Interviewer: The target is UPF0250 protein RED65_08084 from Bermanella: MAKKADPAKIEFPCPDYPVKILGEGGDDYQQIVTEIVEIHAPGFDAERIKINHSSKGRFTSLTLFITAQSPEQLKQLHEDLMKHERIKMVL

The starting design is a 63-residue minibinder: QKLSLSERKREIEDEFGDFFELFRGEFIETFKSDFFSEMMLEFTMEQMRRFYEMFQKKLAALQ

Where do they meet?

Designer: Binder helix 1 lies across the target's strands, around K20, L22 and F59, and reaches its S54–R58 loop. The binder's connecting loop meets target A8 and Y17, while helix 2 covers target H78 and M89. These structures and all effects on binding are a model's presumably reasonable guesses, not measurements.

Interviewer: Would F19E+F23I+F43L+Q47W bind more weakly or more strongly than the start?

Designer: More weakly, the prediction says. Binder position 19 loses target L22 and M89, I23 loses target L91, and W47 gives up a hydrogen bond to the target's V90 backbone. Thinner hydrophobic coverage may be responsible. The start remains the parent sequence, the best design so far.

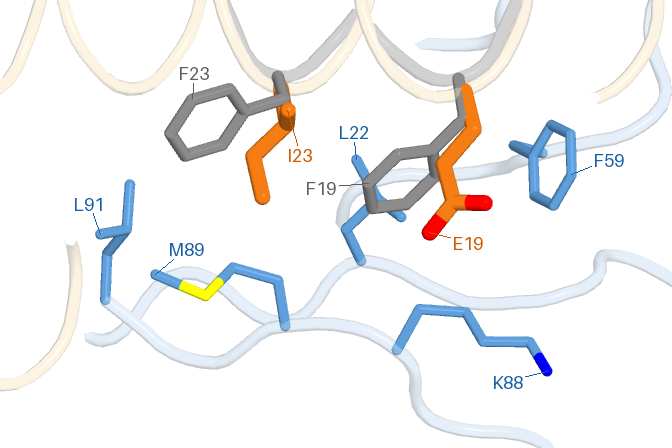
F19E and F23I near target L22, M89 and L91, with old side chains gray, new ones orange and target residues blue. In every panel, a dashed line is a polar contact in that particular model; the description keeps to bonds found in a majority of the models.

Interviewer: What does F19L+E26N+S37T+F51Q do to affinity?

Designer: It raises predicted affinity, and this candidate becomes the parent sequence. Binder N26 trades a salt bridge with target K20 for a hydrogen bond, T37 settles against target I10, and Q51 hydrogen-bonds to the target's K88 backbone. The smaller L19 retains target F59 and K88. No single mutation can take the credit.

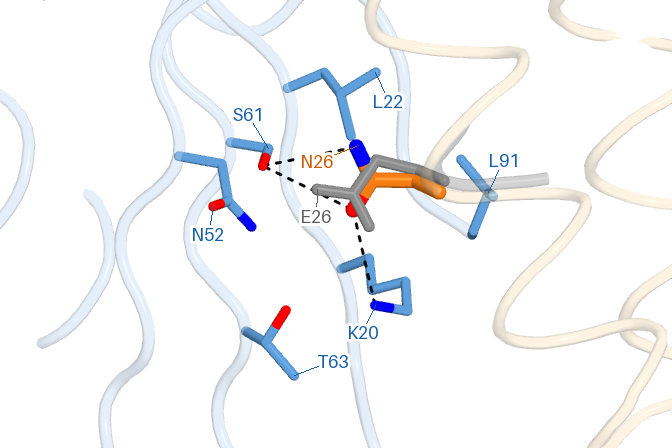
E26N beside target K20, N52 and S61.

Interviewer: Verdict on D18I+N26V+E29V?

Designer: Very detrimental, as modelled. No reliable complex emerges. These nonpolar side chains cannot reproduce the parent's polar bonds to target S54, S55, S61, K20 and K50, which plausibly explains it.

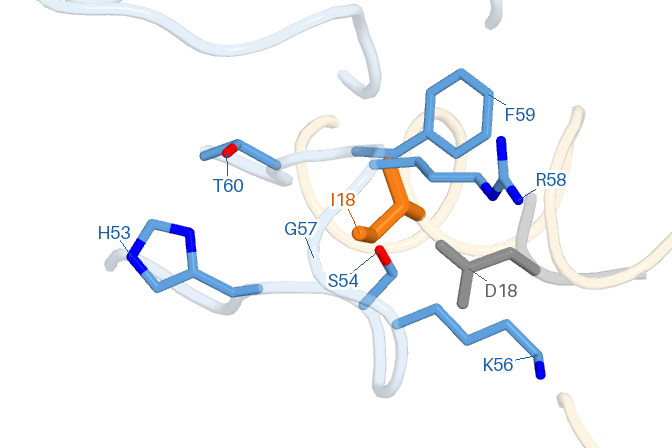
D18I, overlaid on the parent's pose, near target S54, K56 and R58.

Interviewer: True or false: L19D+N26Q+F43S weakens binding.

Designer: True, and the predicted drop is large. Binder S43 leaves target K75 and H78, Q26 lacks the hydrogen bond to target K20, and D19 loses target K88. Putting a charge against the target's F59 ring may also be costly.

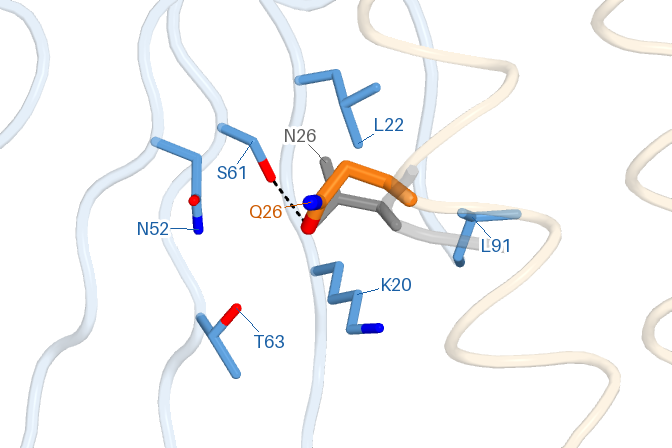
N26Q beside target K20, L22 and S61.

Interviewer: Quick check on Q1N+F43L+Q47S: gain, loss, or wash?

Designer: A predicted wash, so the parent sequence stays. Binder L43 still rests against target K75 and H78, and S47 preserves the bond to the target's V90 backbone. Position 1 makes no lasting contact either way.

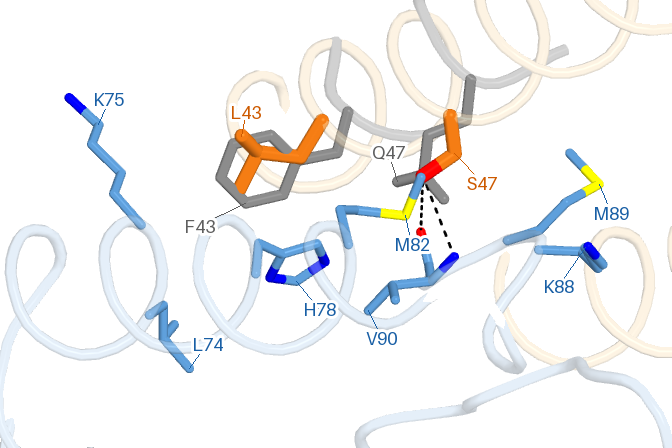
Q47S and F43L near target K75, H78 and V90.

Interviewer: Does L19N+F23K+F35Y+Q51E retain, exceed, or fall short of the parent's binding?

Designer: It is expected to fall far short, and its placement is uncertain. One possible cause is the charged lysine replacing a ring that covers target M89 and L91.

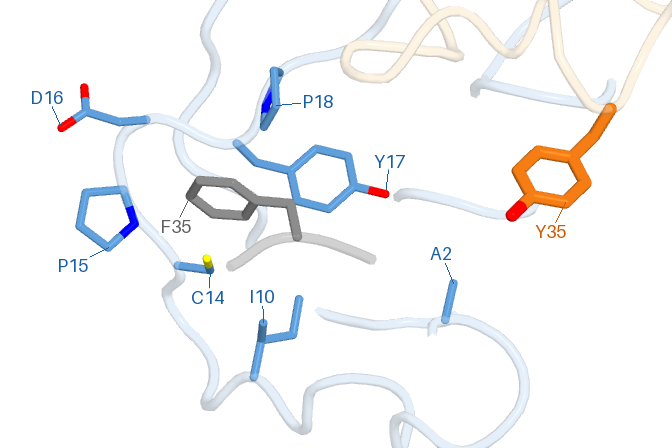
F35Y, overlaid on the parent's pose, near target C14, Y17 and P18.

Interviewer: Would L19V+E38I+T44V+Q47T bind more weakly or more strongly?

Designer: More weakly, by prediction. Binder V44 gains target L91, but V19 loses target K88, I38 only grazes target P7, and T47 loses target H78 and M82. The added packing apparently cannot compensate.

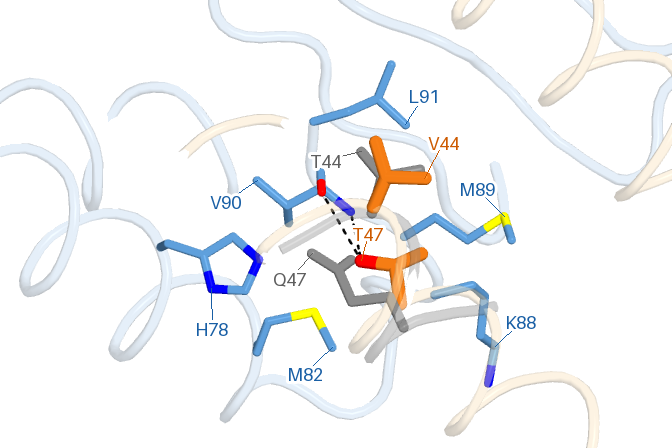
Q47T and T44V near target H78, V90 and L91.

Interviewer: What does E15R+F23Y+T30A+D34M do to affinity?

Designer: It sharply lowers computed affinity. Binder R15 forms a salt bridge with target E24 but sits near the target's positive R58. Y23 keeps its packing while bringing a hydroxyl to a hydrophobic patch. Either could hurt, though the contacts don't settle it.

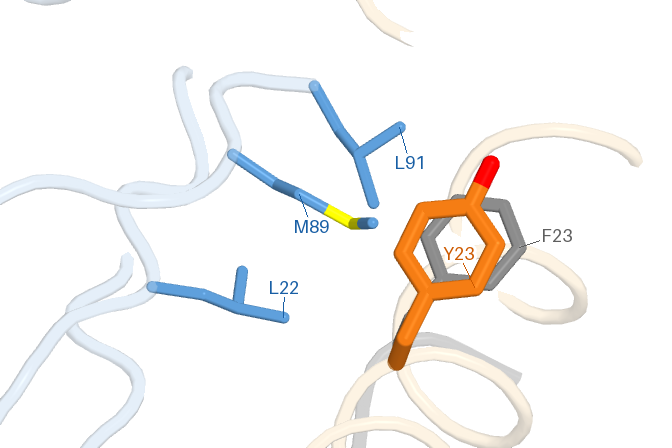
F23Y beside target L22, M89 and L91.

Interviewer: Verdict on F23I+T37L+Q47W+Q51E?

Designer: Strongly detrimental in the prediction. Binder I23 loses target L91, W47 loses hydrogen bonds to target H78 and V90, and E51 disengages. New contacts, from L37 to target Y17 and W47 to target K88, seem a poor exchange.

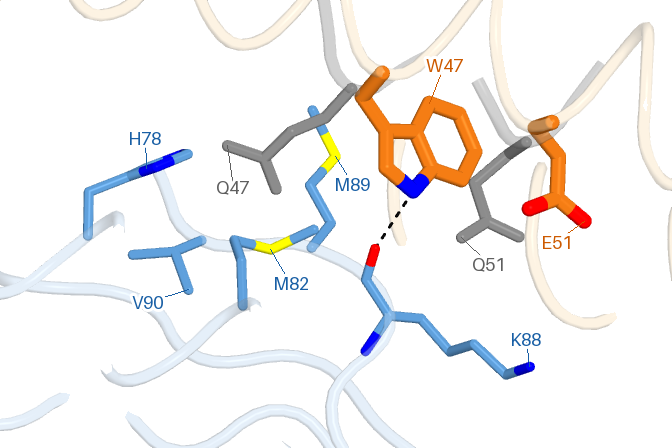
Q47W and Q51E near target H78, K88 and V90.

Interviewer: True or false: E15K+F23I+E29R weakens binding.

Designer: True, as modelled. Binder K15 pairs with target E24, but R29 replaces salt bridges to target K20 and K50 with likely repulsion from K20. I23 again misses target L91.

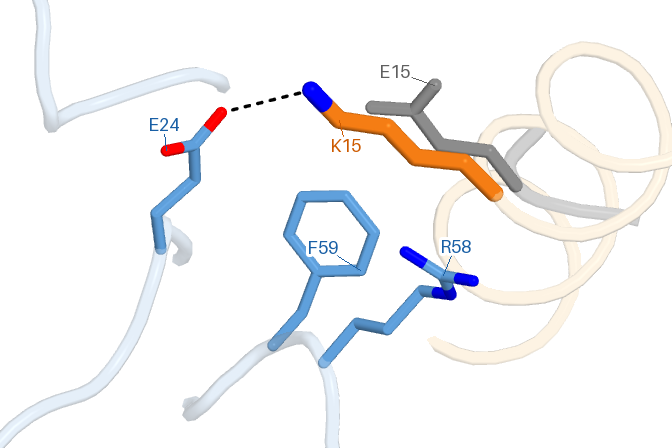
E15K beside target E24, R58 and F59.

Interviewer: L22M+E38K+F43L+Q47S: gain, loss, or wash?

Designer: A computed wash, and none is carried forward. Binder M22 covers most of the surface leucine does, including target L22 and F59. L43 and S47 again hold target H78 and V90, while K38 loosens from target P7.

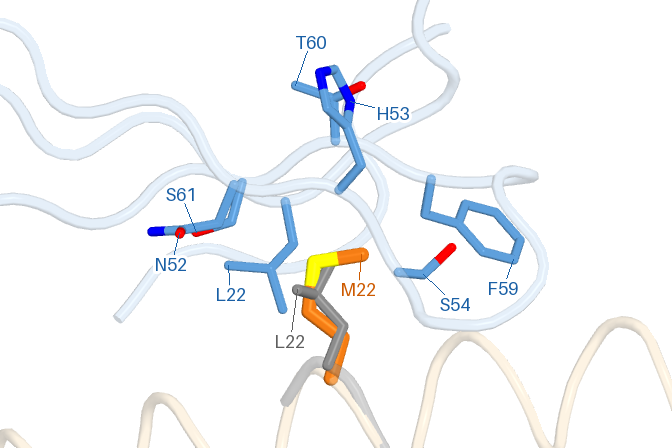
L22M among target L22, S54, F59 and S61.

Interviewer: Does E11Y+E29W+M39I+F43Y retain, exceed, or fall short of the parent's binding?

Designer: Predicted binding falls far short, and the binder shifts position. Salt bridges to target R58, K20 and K50 disappear. Binder I39 and Y43 also largely release the target's helix, so several anchors seem to weaken together.

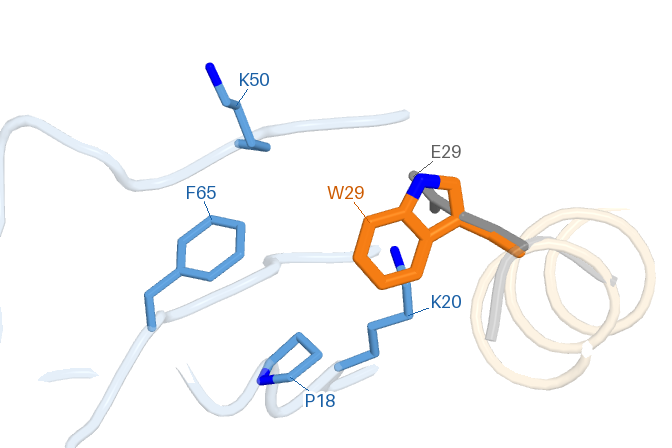
E29W beside target P18, K20 and K50.

Interviewer: Would F23L+F36L+E38A bind more weakly or more strongly?

Designer: Much more weakly, the model suggests. Binder L36 loses the backbone hydrogen bond with target A8, and both it and A38 merely brush target P7. L23 still reaches target M89 and L91, so the loosened loop may matter, although the missing ring at 23 could too.

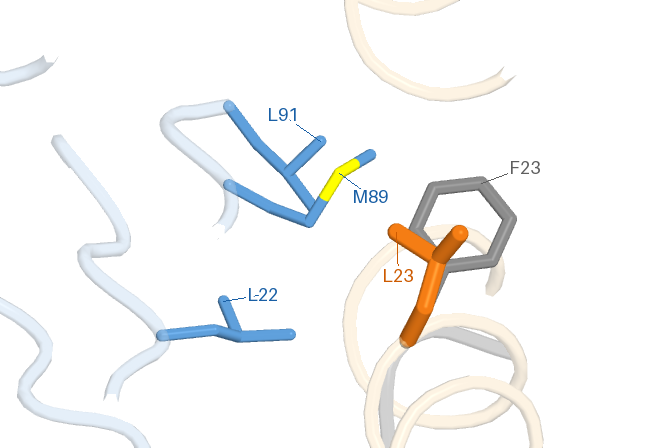
F23L beside target L22, M89 and L91.

Interviewer: What does E11D+D14R+F23W+Q51M do to affinity?

Designer: It greatly lowers expected affinity, with no dependable structure to explain why. Methionine cannot make binder Q51's side-chain hydrogen bond to the target's K88 backbone, and tryptophan may be too bulky at 23.

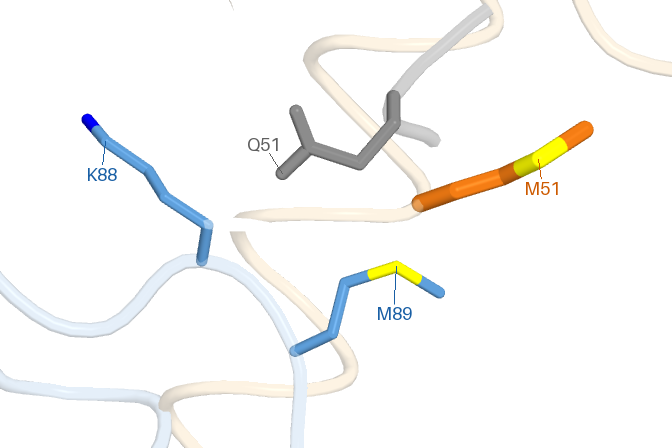
Q51M, overlaid on the parent's pose, near target K88 and M89.

Interviewer: Verdict on L19F+L22V+F35N+F43Y?

Designer: Predicted to be detrimental. Binder F19 regains target M89, but V22 loses target N52 and T60, and Y43 loses target K75. N35 gives up the ring's packing along target C14 to P18. Lost surface coverage is a plausible cause.

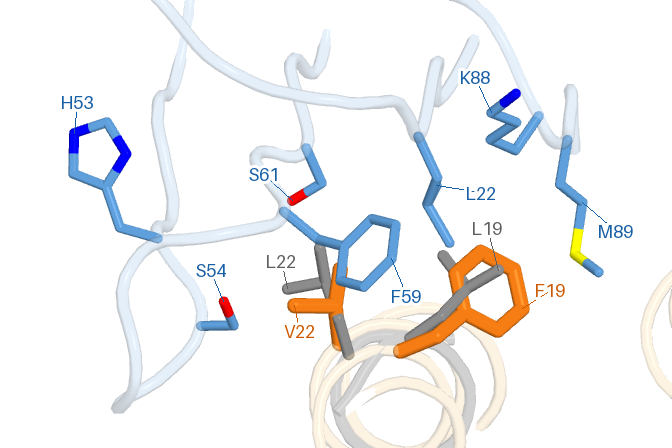
L22V and L19F near target L22, F59 and M89.

Interviewer: True or false: E15Q+N26T+F43I weakens binding.

Designer: True, by prediction. Binder Q15 removes a like-charge pairing with target E24 but loses target F59. T26 lacks the hydrogen bonds to target K20 and S61. I43 and the unchanged M39 both leave the target's helix, perhaps because isoleucine's branching fits less well than leucine's.

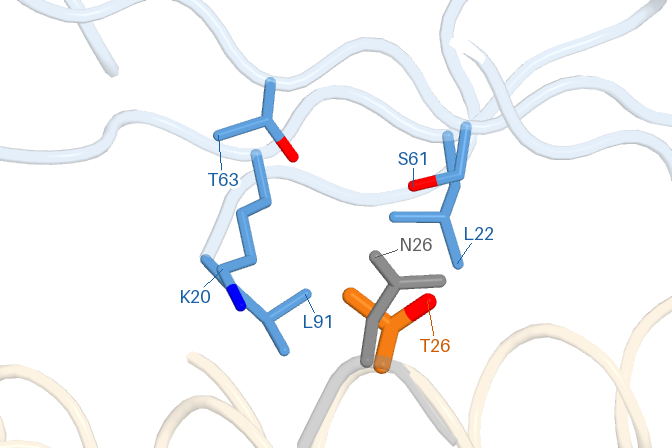
N26T beside target K20, S61 and L91.

Interviewer: D18E+I28S+Q47S: gain, loss, or wash?

Designer: A predicted gain, and all three are kept. The longer binder E18 takes over E11's salt bridge with target R58 and hydrogen-bonds to the target's backbone from K56 to R58. S28 has no stable contact, and S47 keeps its bond to target V90. Since Q47S also appears in neutral candidates, D18E is the likeliest contributor, though it is never tested alone.

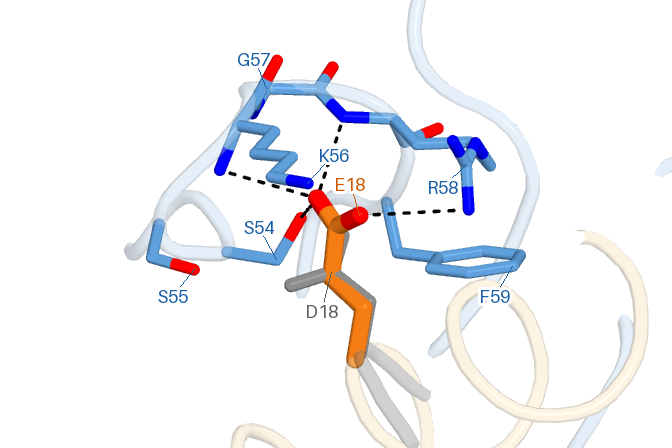
D18E beside target S54, K56, G57 and R58.

Interviewer: Which design is best overall?

Designer: The one carrying D18E+F19L+E26N+I28S+S37T+Q47S+F51Q, which has a confidently modelled interface and is predicted to bind far better than the start: QKLSLSERKREIEDEFGELFELFRGNFSETFKSDFFTEMMLEFTMESMRRQYEMFQKKLAALQ

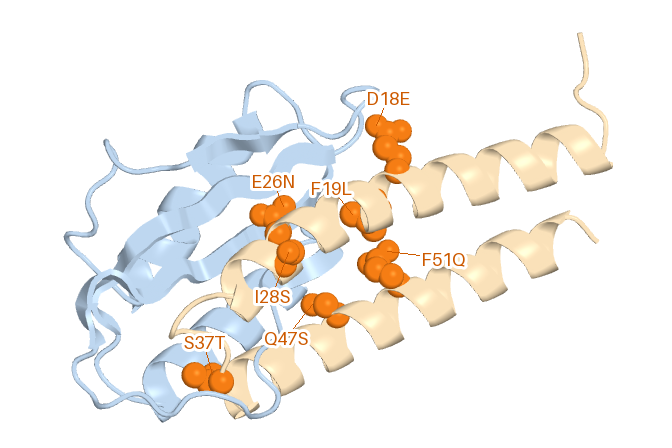
The final complex, with the target pale blue, the binder pale orange and side chains that differ from the start as orange spheres.

Interviewer: What does this target want from a binder?

Designer: The mutations come in groups, so each preference is an inference. On helix 1, the predictions favor a hydrophobic center: leucine at 19, leucine or methionine at 22 and phenylalanine at 23, covering target L22, F59, M89 and L91. Around it they favor polar partners: glutamate at 18 for the target's R58 loop, asparagine at 26 for target K20 and S61, and glutamate at 29 for target K20 and K50.

In the binder's loop, they favor keeping F35 and F36, with threonine at 37. On helix 2, they favor methionine at 39 and phenylalanine or leucine at 43 against the target's helix. Serine or glutamine at 47 and glutamine at 51 supply hydrogen bonds to the target's backbone.

They argue against polar residues at 19, tryptophan at 47, and serine, isoleucine or tyrosine at 43. Binder F23 and E29 look best left alone, since every candidate replacing either is predicted to bind more weakly.